Student: The target is a type II toxin-antitoxin system RelE/ParE family toxin from Euryarchaeota.

Target sequence: MSYRVKVHRRVEKFLKTIPKKEKERIKVLILSLENPYEVPHVRVKGEKGVYRARVGKYRILYSVFEEEGLVLVLKVDKRERVYG

Starting minibinder: QEEEEEEESMSYAYLAKKAKSKKVKELLKAFLKFNKSGSKEDMKEALKLLKKFKDNEHARLLLSLMKKAKSKEKIKHMFRTIGYAIKEDDEEQ

This is the structural model for those sequences.
């Protein structure tokens, strides 16, 4: 079953600020979320239905609403590592 | 392992503390209260506050999804994830 993918406005704005090649790679991953369980991902600990996928140095946070057939893309950012 | 950011993203106390507006802070605290108690009274209070956010598309989405939700666990999931989206909207302010 194919899901509808809705992207948070902040994600759309973030994608406008990054290099074209990276943006295209992220857009390809977001499109693939029409089949969210086929996308390589990790679960967010303690949050059933919330997942994180990675594209290069970027992390994509999204939630799946099975009854609505909806994926909501909540956040895209660069992974930040300070000490550890 | 440490790159999963569960604490950063999903703690209600953290999200409410980080929200910029008092209105969003109150909403997230009400979501947390329901998450802890599971009571109908706490859910009614969270809904009352949520309805004040009709200009926010994610609050409208949450209200729509709750019409079909049949369990406290689904509502807790919706409050957590869409509460995060509302907090992210608040950062735009």
């Amino acid at each position: 079953m194919s899901y509808r993918v809705k992207v948070h406005r902040r994600v759309e704005k973030f994608l406008k600020t990054i290099p074209k090649k990276e943006k295209e790679r992220i857009k390809v991953l977001i499109l693939s979320l029409e089949n969210p369980y086929e996308v390589p991902h990790v679960r967010v600990k303690g949050e059933k239905g919330v997942y994180r996928a990675r594209v290069g140095k970027y992390r994509i946070l999204y939630s799946v609403f099975e009854e609505e057939g909806l994926v909501l893309v909540l956040k895209v950012d660069k992974r930040e590592r300070v000490y550890g | 392992q440490e790159e999963e950011e569960e604490e950063e993203s999903m703690s209600y106390a953290y999200l409410a503390k980080k929200a910029k507006s008092k209105k969003v802070k109150e909403l997230l605290k009400a979501f947390l209260k329901f998450n802890k108690s599971g009571s109908k009274e706490d859910m009614k209070e969270a809904l009352k506050l949520l309805k004040k956010f009709k200009d926010n598309e994610h609050a409208r989405l949450l209200l729509s999804l709750m019409k079909k939700a049949k369990s406290k666990e689904k509502i807790k999931h919706m409050f957590r994830t869409i509460g995060y989206a509302i907090k992210e909207d608040d950062e735009e302010q």

Tutor: All the structures and binding effects we discuss are computed estimates that would need confirming by experiment.

Student: The first mutant is E5Q+L61I. The binder's loop residue E5 forms salt bridges with target R52 and R59, and its L61, in helix 4, rests against target L70. Does this pair give stronger binding than the parent, our starting design?

Tutor: No, predicted binding weakens sharply, and no reliable pose emerges. Glutamine lacks the charge to pair with the arginines, and isoleucine branches closer to the backbone than leucine. Either could be responsible.

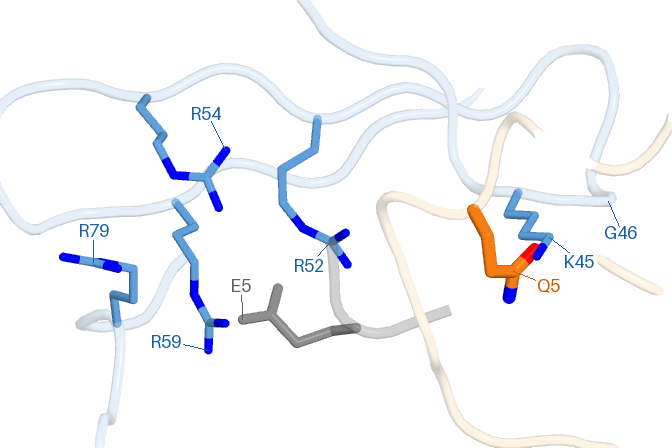
E5Q, laid onto the parent's pose near target R52 and R59, with the old side chain gray, the new one orange and target residues blue. Throughout, dashed lines are the polar contacts of just the one model drawn; some don't hold up in repeat predictions, and the text doesn't count them.

Student: In helix 5, the binder's A85 makes a backbone hydrogen bond to target H8. Should I prioritize A85I?

Tutor: No, move it down the list: predicted binding falls steeply, and the model cannot place the binder with confidence. Isoleucine keeps the same backbone groups, so its bulk is the likely problem, perhaps holding the helix away from H8.

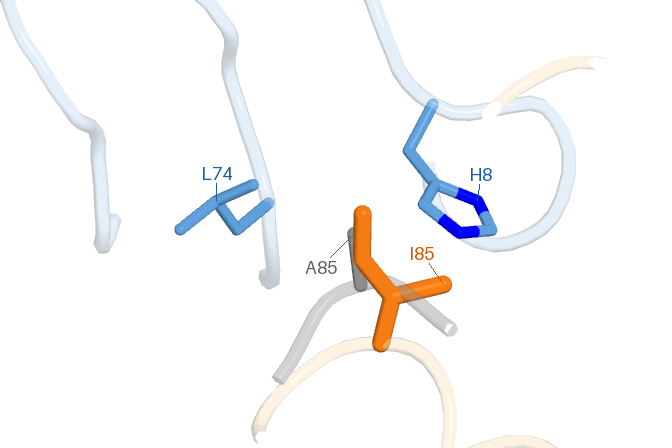
A85I beside target H8 and L74.

Student: Near the binder's C-terminus, E92 lies against target R10 and forms salt bridges with R10 and K13. Is the E92Q version a better binder than the parent?

Tutor: It is predicted to be much poorer, with no dependable pose. Glutamine is nearly the same size as glutamate, which suggests that this basic patch needs the negative charge.

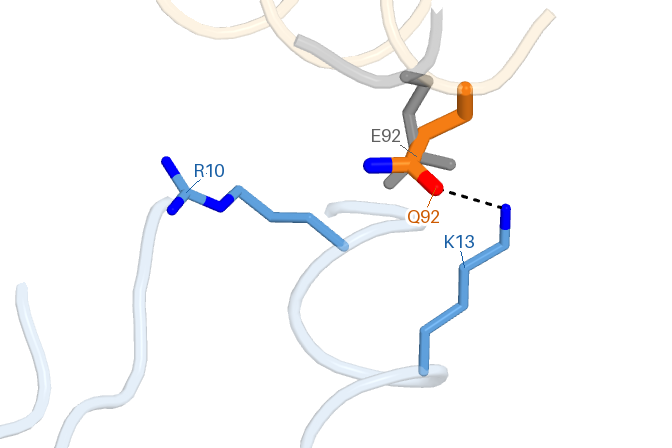
E92Q beside target R10 and K13.

Student: In the binder's helix 5, R80 packs and pairs with target E47, while E91 pairs with target R10. Is R80D+E91D an upgrade or a downgrade?

Tutor: A large predicted downgrade, leaving the binding mode uncertain. D80 would face E47 with a like charge, and D91 has less reach toward R10. Repulsion is a plausible cause, but this mutant cannot separate the two effects.

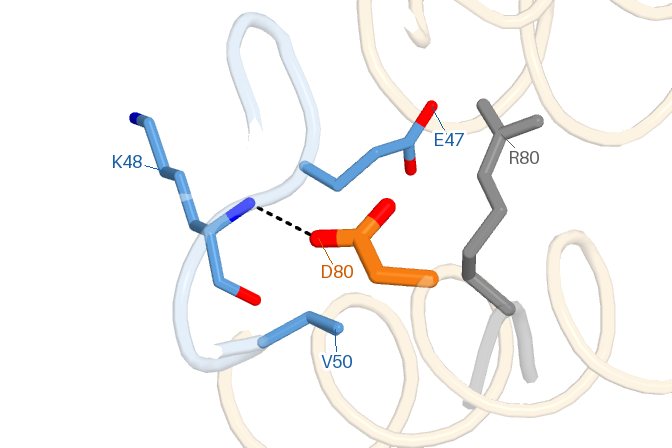
R80D near target E47, K48 and V50.

Student: The binder's T81, also in helix 5, touches target S63, and E92 pairs with R10 and K13. Does T81Y+E92D strengthen binding?

Tutor: No, computed binding is far weaker, and no convincing complex forms. Tyrosine may be too large for the space against the target's strands, or aspartate too short for the basic patch, or both.

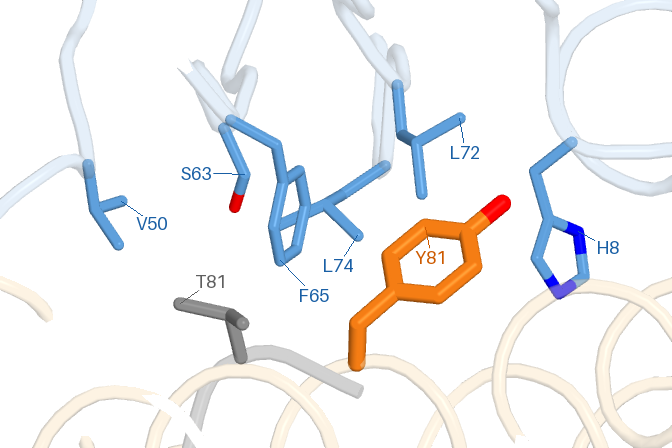
T81Y near target S63, F65, L72 and L74.

Student: Back to the binder's R80, with its packing and salt bridge to target E47. Is R80K worth prioritizing?

Tutor: Yes, predicted binding rises greatly, and this becomes the parent. K80 keeps both interactions with E47. The binder also gains hydrogen bonds from T81 to target S63, from H77 to the backbone of target G49, and between E6 and target R52 through the backbone, while its I82 leaves target F65. The slimmer lysine may let helix 5 settle better, though its own contacts don't explain a gain this large.

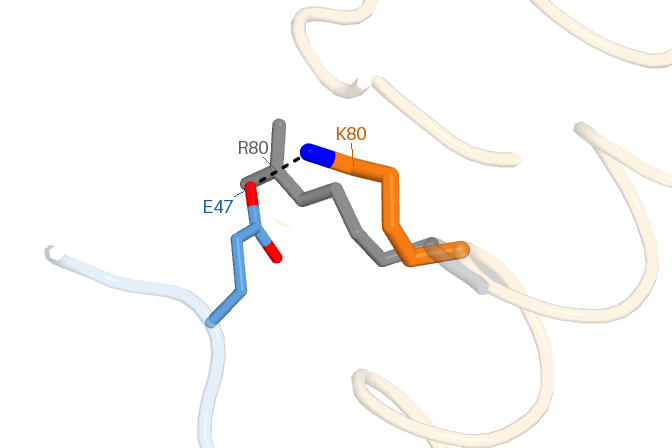
R80K beside target E47.

Student: In helix 4, the binder's L65 sits against target F65 and E68. Does L65M make a better binder than the R80K parent?

Tutor: No, a far poorer one in the prediction. M65 keeps those neighbors and reaches target L70, but the pose shifts. Despite some new contacts elsewhere, the binder's E3 and E5 come off target V42, and E3 loses its backbone pairing with target R43. The longer side chain may reposition the binder at the expense of its N-terminal loop.

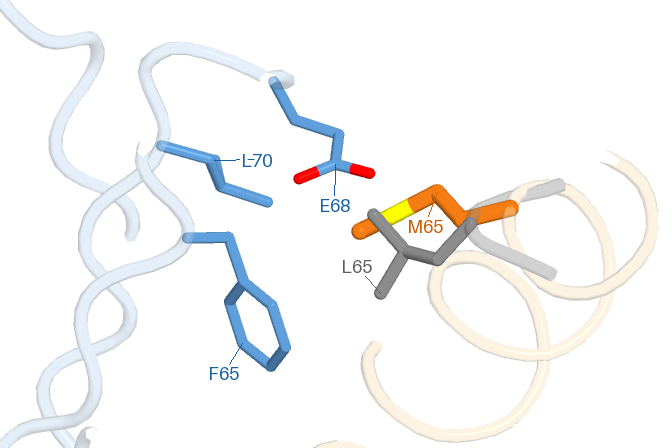
L65M beside target F65, E68 and L70.

Student: In that loop, the binder's E4 leans on target K45. Is E4D a step up or down?

Tutor: A step down in modelled binding. D4 makes a backbone hydrogen bond with target R43, and the binder's E8 gains a salt bridge to target R52. However, E3 loses its own bond to R43, and E3 and E5 leave V42. The loop seems to slip into a less favorable alignment along the target's strand.

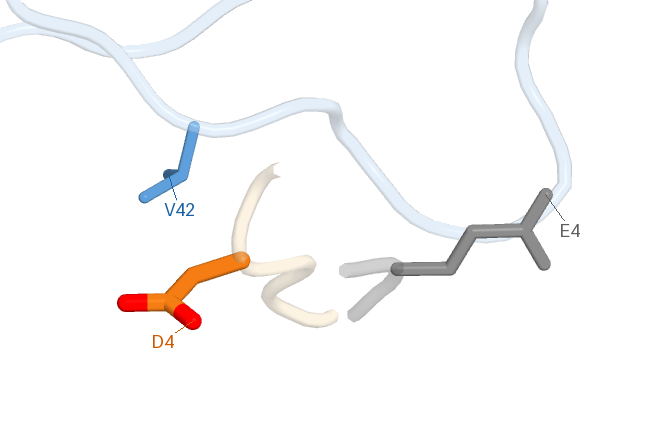
E4D near target V42, with the old binder laid onto the new pose.

Student: The binder's E7 touches target V44 and L61 and forms salt bridges with R52 and K75. Its Y84, in helix 5, lies on target L74 and K75. Does E7Q+Y84R bind more strongly than the parent?

Tutor: No, it is expected to bind far more weakly, and its pose is unresolved. One substitution removes a negative charge near K75, and the other replaces a ring with a positive charge there. Both look unfavorable, but their shares are unknown.

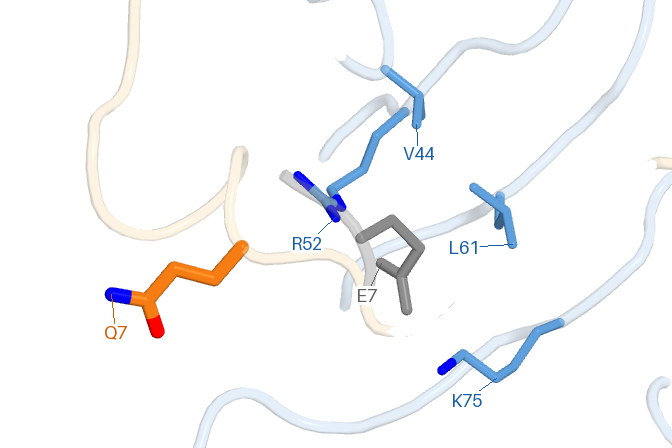
E7Q, laid onto the parent's pose near target V44, R52, L61 and K75.

Student: In this parent, the binder's E5 touches target V42, bonds backbone to backbone with R43 and K45, and pairs with R52. Its M10 nestles among target E47, V50, L61 and L74. Should E5Y+M10N be a priority?

Tutor: No, predicted binding drops a long way. Y5 only rests against R52, N10 finds no stable partner, and the binder's E3 and E4 lose contacts too. Removing both a charge and a hydrophobic anchor probably loosens the loop, though neither can be blamed alone.

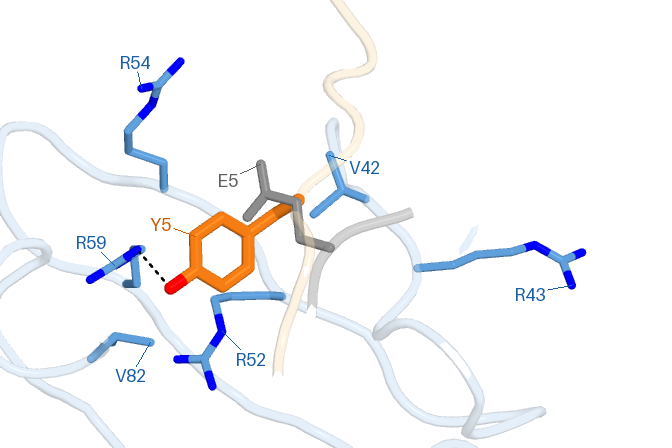
E5Y near target V42, R43, R52 and R59.

Student: Late in helix 5, the binder's D89 hydrogen-bonds to target H8. Is the D89S version the better binder?

Tutor: No, it is computed to be poorer. Serine keeps the bond to H8, but the binder's E88 loses touch with H8 and its E91 loses the salt bridge to target R10. Negative charge may help hold this end of the helix against the basic surface.

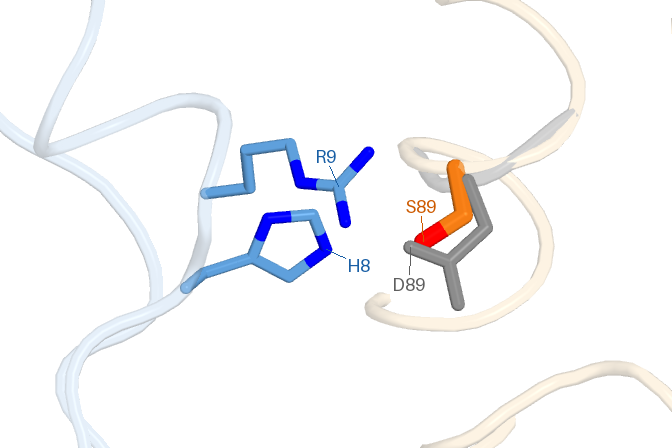
D89S beside target H8 and R9.

Student: What about A85H, at the binder's alanine whose backbone bonds to target H8? Upgrade or downgrade?

Tutor: A severe predicted downgrade, with no trustworthy pose. Histidine and isoleucine differ in chemistry, but both are much larger than alanine, so lack of room is the simplest inference.

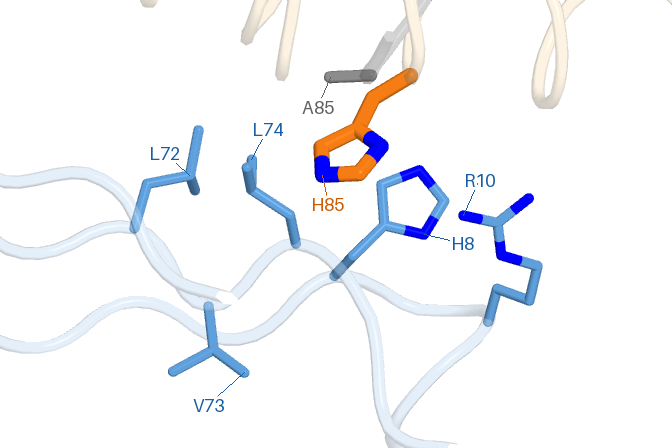
A85H near target H8, L72, V73 and L74.

Student: The binder's Y84 lies across target L74 and K75. Does Y84D bring stronger binding?

Tutor: No, predicted binding is much weaker, and the binder has no well-defined placement. Aspartate might complement K75, but it is short and cannot cover L74. This site probably needs a broad nonpolar surface more than a charge.

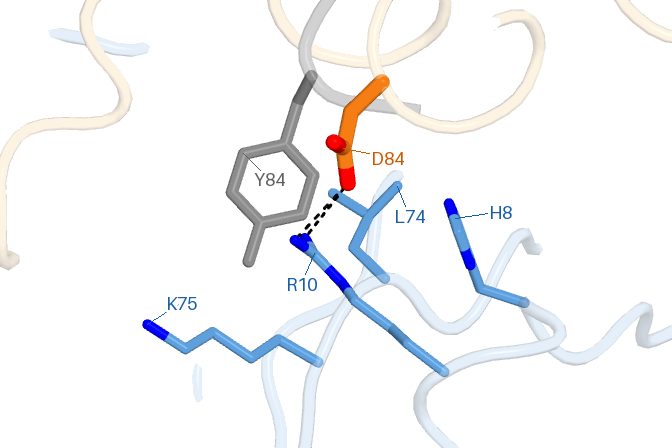
Y84D near target L74 and K75.

Student: In helix 4, the binder's H58 touches target H8, while Y84 covers L74 and K75. Should I prioritize H58F+Y84F?

Tutor: Yes, predicted binding rises, and the new parent carries both substitutions along with R80K. F58 packs against target K6, V7, H8, L72 and L74, and F84 keeps L74 and K75 while adding target L61. The binder's L62 also meets target F65 and L72, although its E7 and S9 let go of K75 and its L65 leaves F65. Nonpolar rings plausibly suit these hydrophobic strands, but neither substitution can take the credit alone.

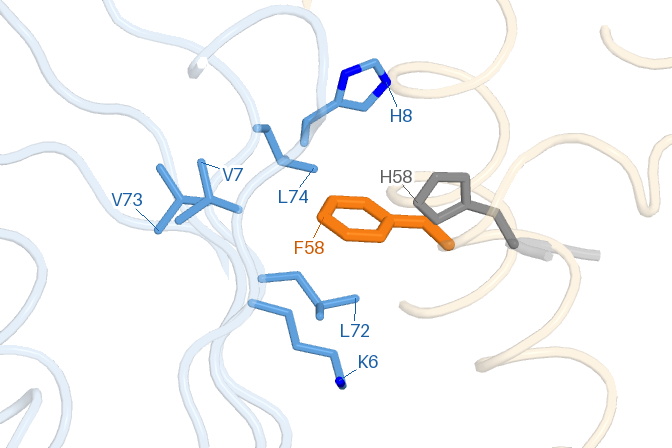
H58F beside target K6, V7, H8, L72 and L74.

Student: The binder's E3 touches target V42 and pairs with the backbone of R43, and its L65 now rests on target E68. Is E3L+L65M a better binder than this parent?

Tutor: No, the model makes it far poorer. M65 again touches F65, E68 and L70, but L3 only grazes V42. The binder's E5 and E6 lose bonds to target K45, and E7 leaves V44. As with L65M in the earlier parent, the loop loses its grip, though E3L may contribute here.

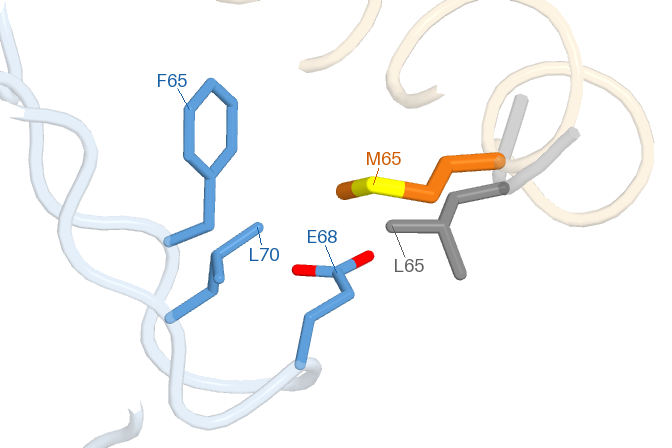
L65M next to target F65, E68 and L70.

Student: The binder's E7 now packs against target V44 and forms a salt bridge with R52. Is E7Q by itself an upgrade or a downgrade?

Tutor: A major downgrade in predicted binding. Q7 hardly reaches either residue. The binder's E2 and E3 also lose their bonds to target R43, and E4 leaves K45. The charge at position 7 seems to help secure the whole loop.

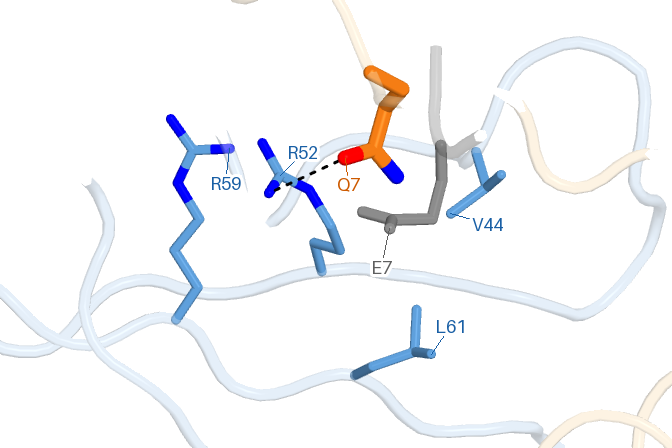
E7Q near target V44 and R52.

Student: In helix 5, the binder's M78 sits on target F65. Does M78I strengthen binding over the parent?

Tutor: No, computed binding weakens greatly. I78 still touches F65, and the binder's L65 and K74 join it, but E2 and E3 lose their bonds to R43 and E5 leaves V42. The branched side chain may alter how the helices sit, though the local contacts don't explain that distant loss.

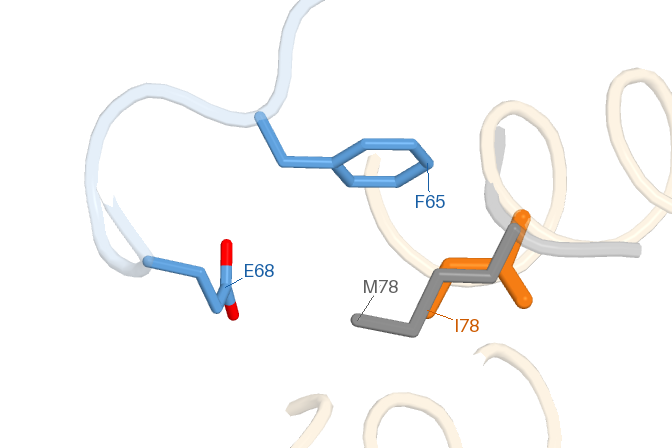
M78I beside target F65 and E68.

Student: Which design is best overall?

Tutor: R80K+H58F+Y84F, which has a confidently modelled interface and is predicted to bind far better than the start.

Final sequence: QEEEEEEESMSYAYLAKKAKSKKVKELLKAFLKFNKSGSKEDMKEALKLLKKFKDNEFARLLLSLMKKAKSKEKIKHMFKTIGFAIKEDDEEQ

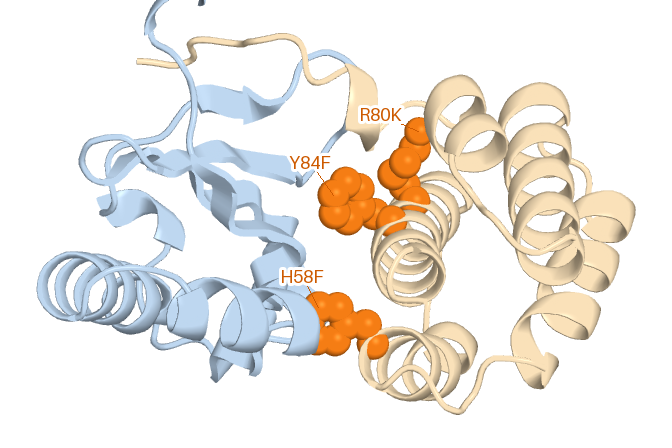
The final complex, with the target pale blue, the binder pale orange and the side chains that differ from the start as orange spheres.

Student: So what does this target want from a binder?

Tutor: The predictions favor acidic ends around a mostly nonpolar center. The binder's glutamates from E2 to E7 run along target V42 to K45, combining backbone hydrogen bonds with salt bridges to R43, K45 and R52, while M10 rests on target V50 and L61. At the other end, the binder's D89 and E92 pair with target R9 and K13.

In the center, the binder's F58, L62, M78 and F84 cover the patch formed by target L61, F65, L72 and L74. Its H77 and T81 hydrogen-bond to target G49 and S63. Positive charge belongs opposite the target's acids, with binder K74 facing E67 and E68, and lysine preferred to arginine at position 80, facing E47.

The predictions argue against neutralizing binder positions 7, 89 or 92, shortening E4, enlarging A85 or putting a charge at 84. They also favor keeping L65 and M78, because extra contacts around the helices can come at the cost of the N-terminal loop's hold on the target.